# Editing a minibinder against a DUF3806 domain-containing protein

The target was a DUF3806 domain-containing protein from Pseudomonadota.

Target sequence: MTLDEEQLLARRQDGLEIFYKELMPVLVDFVDRLGIRPPHEVLNHAEQFAPYLETALADLEPADEDDRVWLTARVAYFVGEYFVQKYKGCWLVNDVKGSKSFARYVVGRFSKFPNGELMIDPFEVSFAFVGSARPRKLGDFLNEVDDSVVKAATLH

Starting minibinder: SRYISWELREKLVKKIYEITDILEKATDDELREARDAVREFQATGSLAGLKRSPAFARIKKEFPNDLSEADLAHALVLALAILKARQ

Co-folded model of the target and the binder:
Amino acid sequence: MTLDEEQLLARRQDGLEIFYKELMPVLVDFVDRLGIRPPHEVLNHAEQFAPYLETALADLEPADEDDRVWLTARVAYFVGEYFVQKYKGCWLVNDVKGSKSFARYVVGRFSKFPNGELMIDPFEVSFAFVGSARPRKLGDFLNEVDDSVVKAATLH
Amino acid sequence: SRYISWELREKLVKKIYEITDILEKATDDELREARDAVREFQATGSLAGLKRSPAFARIKKEFPNDLSEADLAHALVLALAILKARQ
Repeated sequence: MTLDEEQLLARRQDGLEIFYKELMPVLVDFVDRLGIRPPHEVLNHAEQFAPYLETALADLEPADEDDRVWLTARVAYFVGEYFVQKYKGCWLVNDVKGSKSFARYVVGRFSKFPNGELMIDPFEVSFAFVGSARPRKLGDFLNEVDDSVVKAATLH
Repeated sequence: SRYISWELREKLVKKIYEITDILEKATDDELREARDAVREFQATGSLAGLKRSPAFARIKKEFPNDLSEADLAHALVLALAILKARQ
């Protein structure tokens, strides 16, 4: 508690629009670098792109820690967009004090679910995926999160 | 409590595609100048090159009050990437 936490939250909220506007071209560039065409359609059809990203990323090995950070961020952008598009959601800053992902950029407020408090931390999902054993199965990570989200929504 | 709503997202994506369609009619020289200005913007945050860009001026004329110059610059970055991918 709580002055430092309030300052962090405020900084992240002030940065949200810049974060998102930079995310879009970075995600399209990432998909393009993976050889998936046309890459800009990831902004409209992320679910259809997921199998192609899985194939491209299955055995990809980051060369060093900077490369792993780079990859983790871009996979997180895709994971977030996947659920935003699937459930008509929002990127936002998690403002729930005491929560694990407090002050992080998350996705939630899914229009297709009545539970307005439901959130997914795409960076956590990506960190787990990039750290998983090869061949990596992106679809398994997406399906696990999706099952969890659907279960949480139906228990409402 | 600040968020990027689904509605705002859809508006931004639509605008990016509209800008791409405008750029398809630009000359090769105009596109080269726009790419150079975008690289400067991405590297430095400066809009100076974009303020001199005929393509950017045309885009501003089509969308005079919808987005700030910086927002239009970000949209142009993505539109140029989309145009490259279409070729």

All structures and binding changes below were predicted by computer, not measured.

## Step 1: R2I and L12T

For the R2I/L12T variant, predicted affinity fell relative to the parent sequence, which was retained. Binder Arg2, in the N-terminal loop, had only grazed the target around Gln13, while Leu12 in helix 1 had rested against target Tyr20. A small, polar threonine might cover that ring less well, but the variant could not be placed reliably, leaving the cause open.

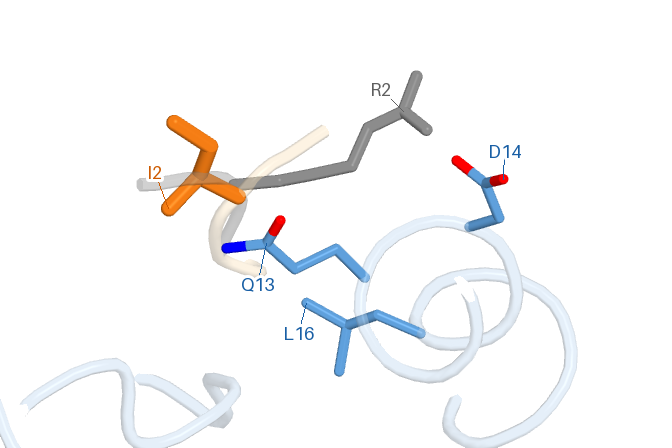
R2I near target Gln13, Asp14 and Leu16, with the old side chain gray, the new one orange and target residues blue. Here and below, any dashes link polar atoms that lie close in one sampled model; the discussion ignores those that don't recur across predictions.

## Step 2: H74F and L78M

Predicted binding for the H74F/L78M variant seemed stronger than for the parent sequence, and both edits were kept. In binder helix 5, His74 had lain against target Lys21 and Glu22, whereas Phe74 met Lys21, Met24 and Pro25. Met78 kept leucine's contacts with target Met24 and Pro25 but lost Val28 and Leu43. A nonpolar ring plausibly suited this greasy patch, though neither edit was tested alone.

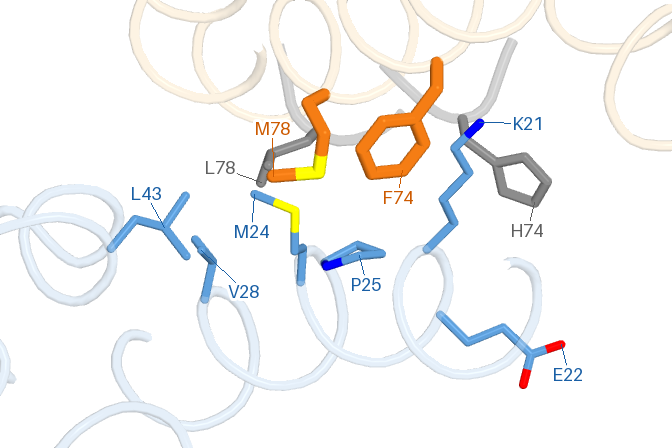
H74F and L78M beside target Lys21, Glu22, Met24, Pro25, Val28 and Leu43.

## Step 3: Y17R and D71W

Following Y17R and D71W, modelled binding was essentially unaltered, so the parent sequence stayed. Tyr17 in binder helix 1 had hydrogen-bonded to the backbone of target His40 and touched His40 and Asn44; arginine instead formed a salt bridge with Glu41. In helix 5, Trp71 reached target Pro25, giving up aspartate's salt bridge with Lys21 but also its unfavorable proximity to Glu17. Gains and losses may have cancelled.

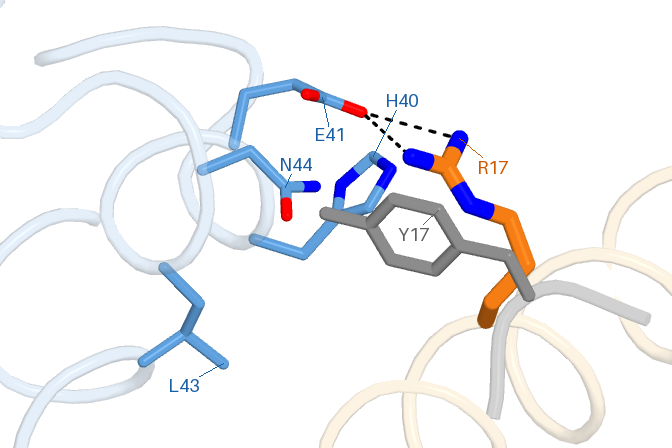
Y17R beside target His40, Glu41, Leu43 and Asn44.

## Step 4: K25N and A81V

According to the structural model, K25N with A81V increased binding, and both were carried forward. Binder position 25, in helix 1, had no consistent target contact before or after. In helix 5, Val81 just reached target Val28, where alanine had made no lasting contact. A little more nonpolar bulk may have helped, but so light a touch hardly explained the gain.

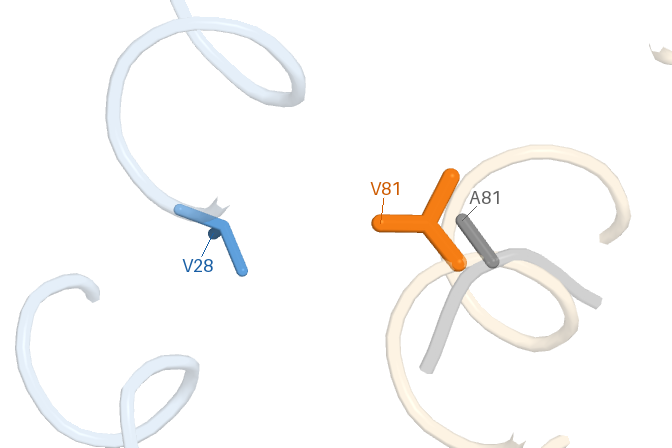
A81V near target Val28.

## Step 5: N25K, A70L and F74N

For the N25K/A70L/F74N variant, predicted affinity dropped sharply, and the edits were discarded. No dependable binding arrangement emerged. N25K restored the original lysine away from the interface, while A70L enlarged a helix 5 residue that had brushed target Lys21. F74N replaced the ring lying on target Lys21, Met24 and Pro25 with a small polar group, a plausible but unproven cause.

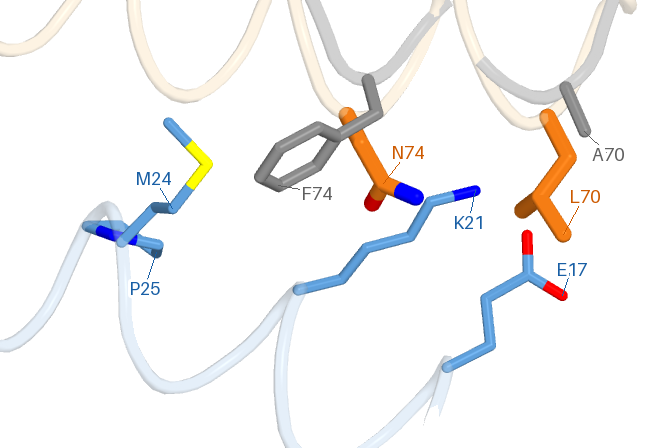
F74N and A70L, with the variant laid onto the earlier pose, near target Glu17, Lys21, Met24 and Pro25.

## Step 6: I4V, W6H and L12T

Predicted binding for the I4V/W6H/L12T variant seemed far weaker than for the parent sequence, which stood. Binder Ile4, in the loop, had nestled against target Leu16, Tyr20 and Trp91, with a backbone hydrogen bond to Trp91. In helix 1, Trp6 had covered target Val84, Gln85 and Lys88, and Leu12 had skimmed Tyr20 and Met24. All three replacements were smaller, perhaps removing too much nonpolar surface, and the variant's position was uncertain.

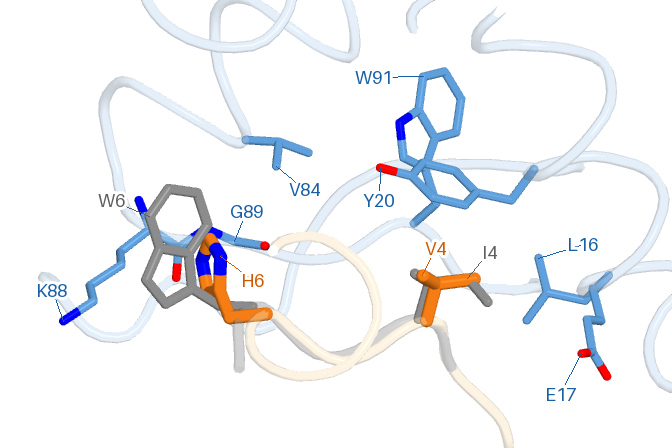
I4V and W6H among target Leu16, Glu17, Tyr20, Val84, Lys88, Gly89 and Trp91.

## Step 7: I16S and I82L

Following I16S and I82L, modelled binding was greatly reduced, and neither edit was kept. Ile16 in binder helix 1 had made slight contact with target Met24, and Ile82 in helix 5 had leaned on His40. Serine's polarity or leucine's different branching might have disturbed the binder's packing, but without a trustworthy complex the two could not be separated.

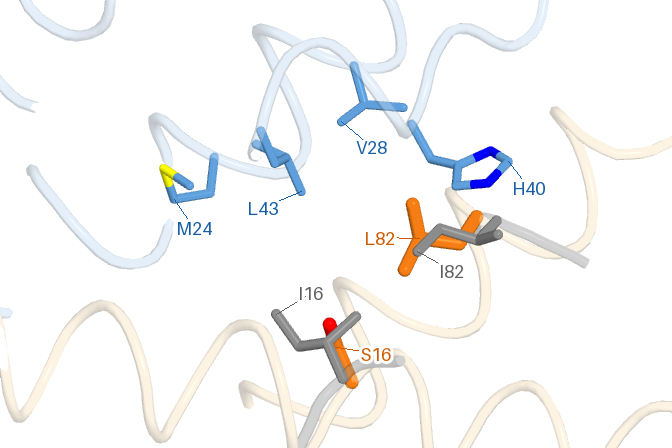
I82L and I16S near target Met24, Val28, His40 and Leu43.

## Step 8: W6Y and M78L

According to the structural model, W6Y with M78L greatly decreased binding, so the parent sequence remained. No convincing placement was found. Binder Trp6 had spanned target Val84, Gln85 and Lys88, and Met78 had touched Met24 and Pro25. Leucine at 78 had been compatible with the starting complex, casting suspicion on the smaller ring at position 6, although Leu78 now had different neighbors.

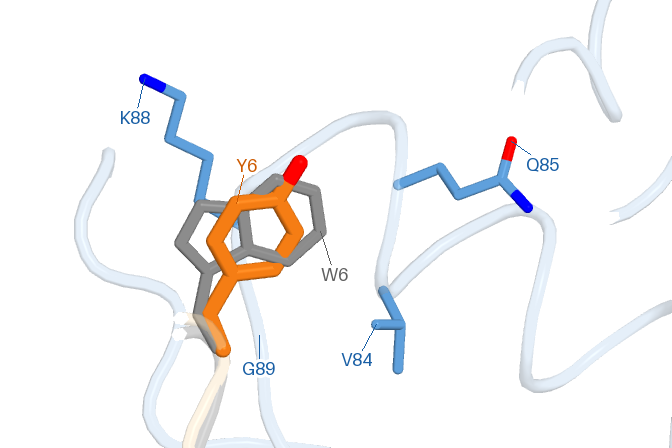
W6Y beside target Val84, Gln85, Lys88 and Gly89.

## Step 9: I16A and Y17H

For the I16A/Y17H variant, predicted affinity fell steeply, and the pair was rejected. In binder helix 1, Ala16 lost isoleucine's faint contact with target Met24. His17 still touched target His40 but lacked tyrosine's hydrogen bond to that residue's backbone and its contact with Asn44. The shorter side chain may not have reached far enough.

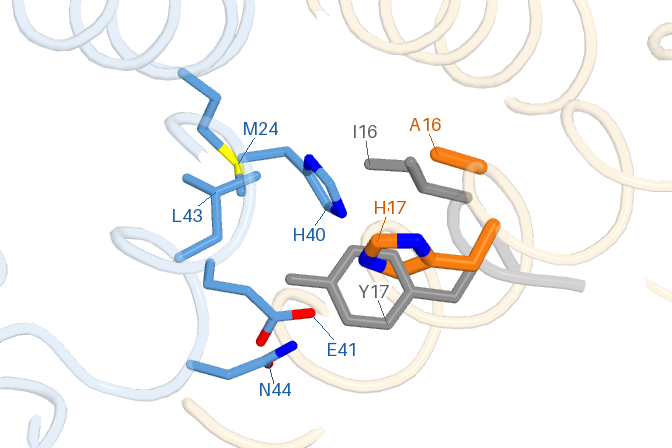
Y17H and I16A near target Met24, His40, Glu41, Leu43 and Asn44.

## Step 10: I16A

Predicted binding for the I16A variant seemed stronger than for the parent sequence, and the edit was adopted. Binder Ala16 had no lasting target contact, but Met78 now reached target Leu43 and Ala85 reached Pro39. Trimming position 16 may have let helix 5 settle against the target. Since this variant differed from the previous one only at position 17, it also implicated Y17H in that loss.

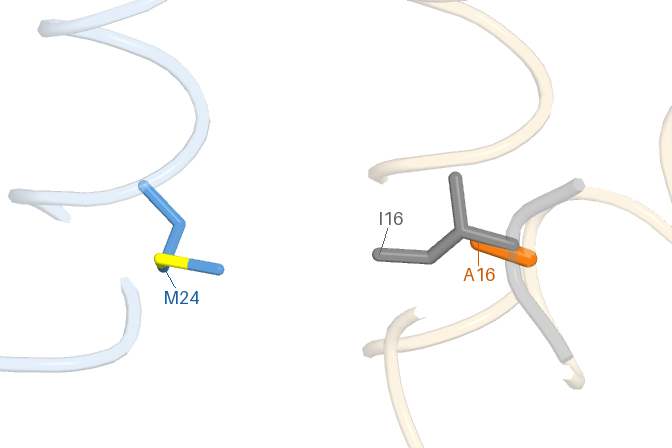
I16A near target Met24.

## Step 11: V13Y, D71S and R86I

Following V13Y, D71S and R86I, modelled binding was much reduced, and the parent sequence was retained. Tyr13 in binder helix 1 pressed on target Leu43 and Asn44, which valine had only skimmed, and hydrogen-bonded to Asn44. In helix 5, Ser71 replaced the salt bridge to target Lys21 with a hydrogen bond, and position 86 still grazed His40.

Meanwhile, binder Tyr17 lost its bond to the backbone of target His40, and Phe74 left Met24. The new ring may have gained contacts at its neighbors' expense, though no edit was isolated.

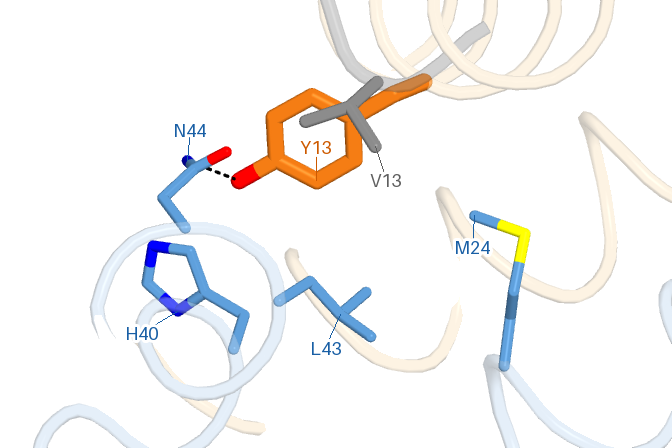
V13Y beside target Met24, His40, Leu43 and Asn44.

## Step 12: D71A and V81I

According to the structural model, D71A with V81I sharply decreased binding, and both helix 5 edits were dropped. The complex could not be modelled with confidence. Alanine could not reproduce binder Asp71's salt bridge with target Lys21, while isoleucine added bulk where Val81 already met target Val28. That bridge had been lost without net cost in step 3, so crowding at 81 was also a candidate.

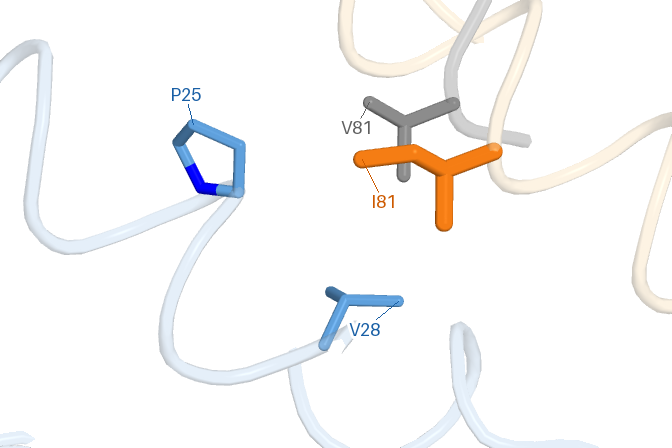
V81I near target Pro25 and Val28.

## Step 13: Y3L, I4W and R9I

For the Y3L/I4W/R9I variant, predicted affinity fell far below that of the parent sequence, which stayed. No reliable arrangement emerged. In the binder's loop, Tyr3 had covered target Cys90, Leu92 and Arg109, and Ile4 had fitted against Leu16, Tyr20 and Trp91, where tryptophan might be too large. In helix 1, Arg9 had formed a salt bridge with target Glu81 and a hydrogen bond to the Leu43 backbone, neither possible for an isoleucine side chain.

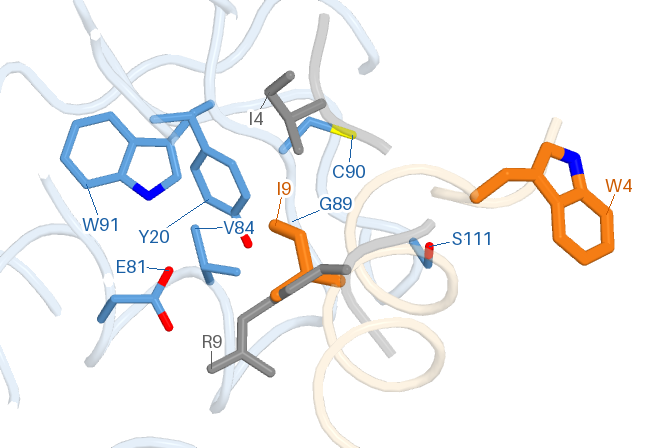
I4W and R9I, with the variant laid onto the earlier pose, near target Tyr20, Glu81, Val84, Gly89, Cys90, Trp91 and Ser111.

## Step 14: I4M and D71E

Predicted binding for the I4M/D71E variant seemed far weaker than for the parent sequence, and it was set aside. Binder Met4 still touched target Tyr20 but lost Leu16 and Trp91, including the backbone hydrogen bond. Glu71 kept aspartate's charge yet no longer paired with target Lys21. Even these conservative edits removed interactions, suggesting that shape and length mattered alongside chemical class.

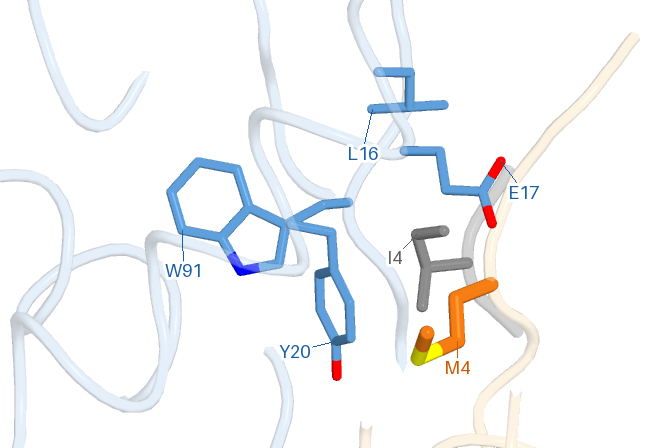
I4M beside target Leu16, Glu17, Tyr20 and Trp91.

## Step 15: K11A, A34V and F41Y

Following K11A, A34V and F41Y, modelled binding was enhanced, and all three were kept. Binder positions 11 (helix 1) and 34 (helix 2) had no consistent target contact before or after, while Tyr41 in helix 2 newly brushed target Lys21. Elsewhere, binder Ile82 gained contact with target Leu43, and Ala85 with His40. The benefit may have been indirect, as the edited residues' own contacts explained little.

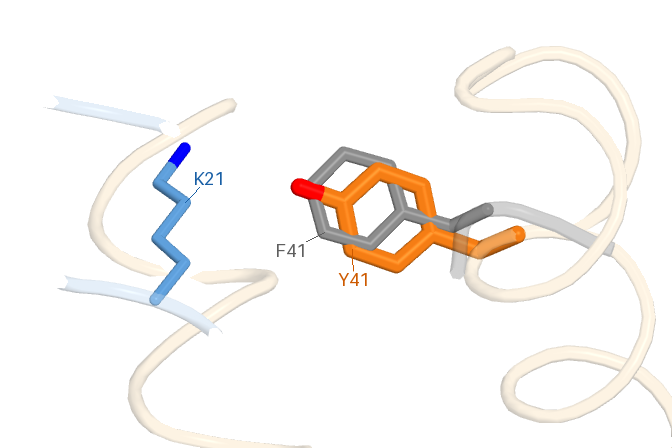
F41Y near target Lys21.

## Step 16: E69P and L80K

According to the structural model, E69P with L80K increased binding, and this became the parent sequence. Neither helix 5 position had engaged the target steadily before. Pro69 still did not, but Lys80 formed a salt bridge with target Asp29.

The binder also shifted. Its Ile4 and Leu8 gained contact with target Glu17, and Arg9 hydrogen-bonded to Tyr20, while Trp6 and Arg9 left Gln85 and Tyr17 lost its bond to the His40 backbone. The new charge pair may have favored this arrangement, or proline may have helped shape the start of the helix.

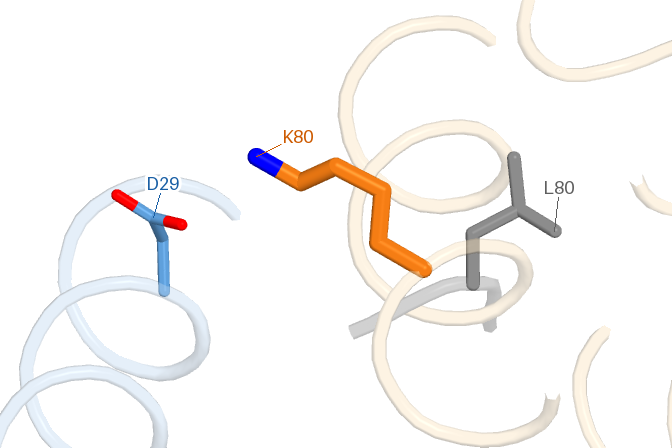
L80K beside target Asp29, with the old binder laid onto the new pose.

## Step 17: A70M, A73S and V81K

For the A70M/A73S/V81K variant, predicted affinity fell heavily, and these helix 5 edits were rejected. Binder Met70 added target Glu22 to alanine's contact with Lys21, and Ser73 stayed against Pro25. Lys81 kept valine's contacts with target Asp32 and Pro39 but brought a positive charge near Arg37. Binder Lys84 also lost its salt bridge with target Asp32, so poorly placed charge was a plausible cause.

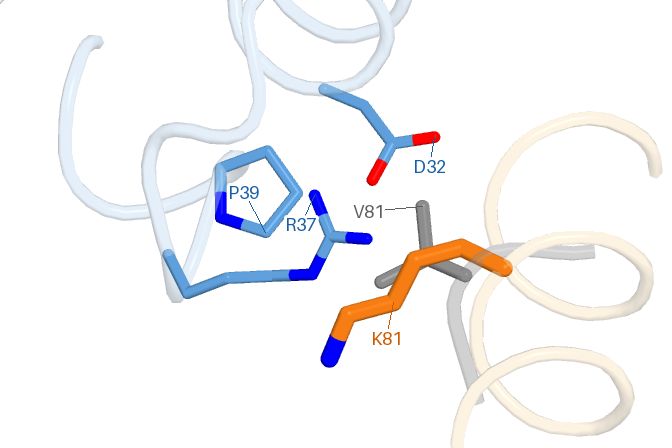
V81K beside target Asp32, Arg37 and Pro39.

## The final design

The best design came from step 16 and carried K11A, I16A, K25N, A34V, F41Y, E69P, H74F, L78M, L80K and A81V. Its interface was modelled with confidence, and it was predicted to bind far better than the starting minibinder.

Final sequence: SRYISWELREALVKKAYEITDILENATDDELREVRDAVREYQATGSLAGLKRSPAFARIKKEFPNDLSPADLAFALVMAKVILKARQ

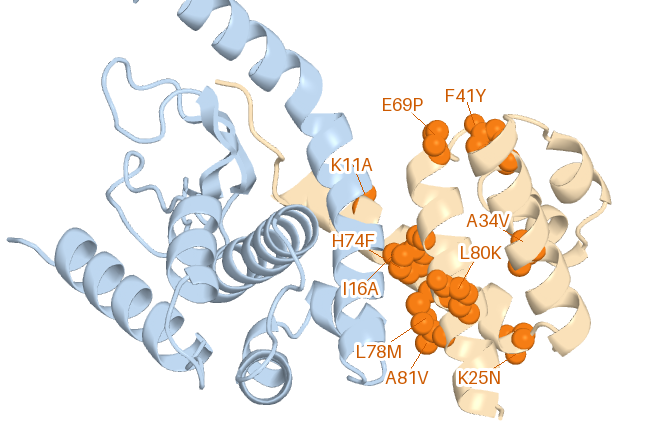
The whole final complex, with the target pale blue, the binder pale orange and side chains that differ from the start shown as orange spheres.

## What the target wants from a binder

The predictions favored keeping the binder's N-terminal anchors. Tyr3 supplied a ring against target Cys90, Leu92 and Arg109, and Ile4 a branched hydrophobe against Leu16, Tyr20 and Trp91, with a backbone bond to Trp91. Trp6 laid a large aromatic surface on target Val84 and Lys88, while Arg9 paired with Glu81 and hydrogen-bonded to Tyr20 and the Leu43 backbone. Further along helix 1, the predictions favored Leu12 against target Tyr20 and Met24, a small alanine at 16, and a long polar side chain at 17, where tyrosine finally bonded to target Glu41 and Asn44.

On binder helix 5, they favored nonpolar residues: Phe74 against target Pro25, Val28 and His40, Val77 against Val28, Met78 against His40, and a compact Val81 against Pro39. Beside these, binder Lys80 and Lys84 matched target Asp29 and Asp32.

The predictions disfavored histidine at binder position 17, and variants that replaced Ile4, shrank Trp6, put threonine at 12, made 74 small and polar, or put isoleucine or lysine at 81. Most of these edits came in groups, so they were warnings rather than firm rules for single positions.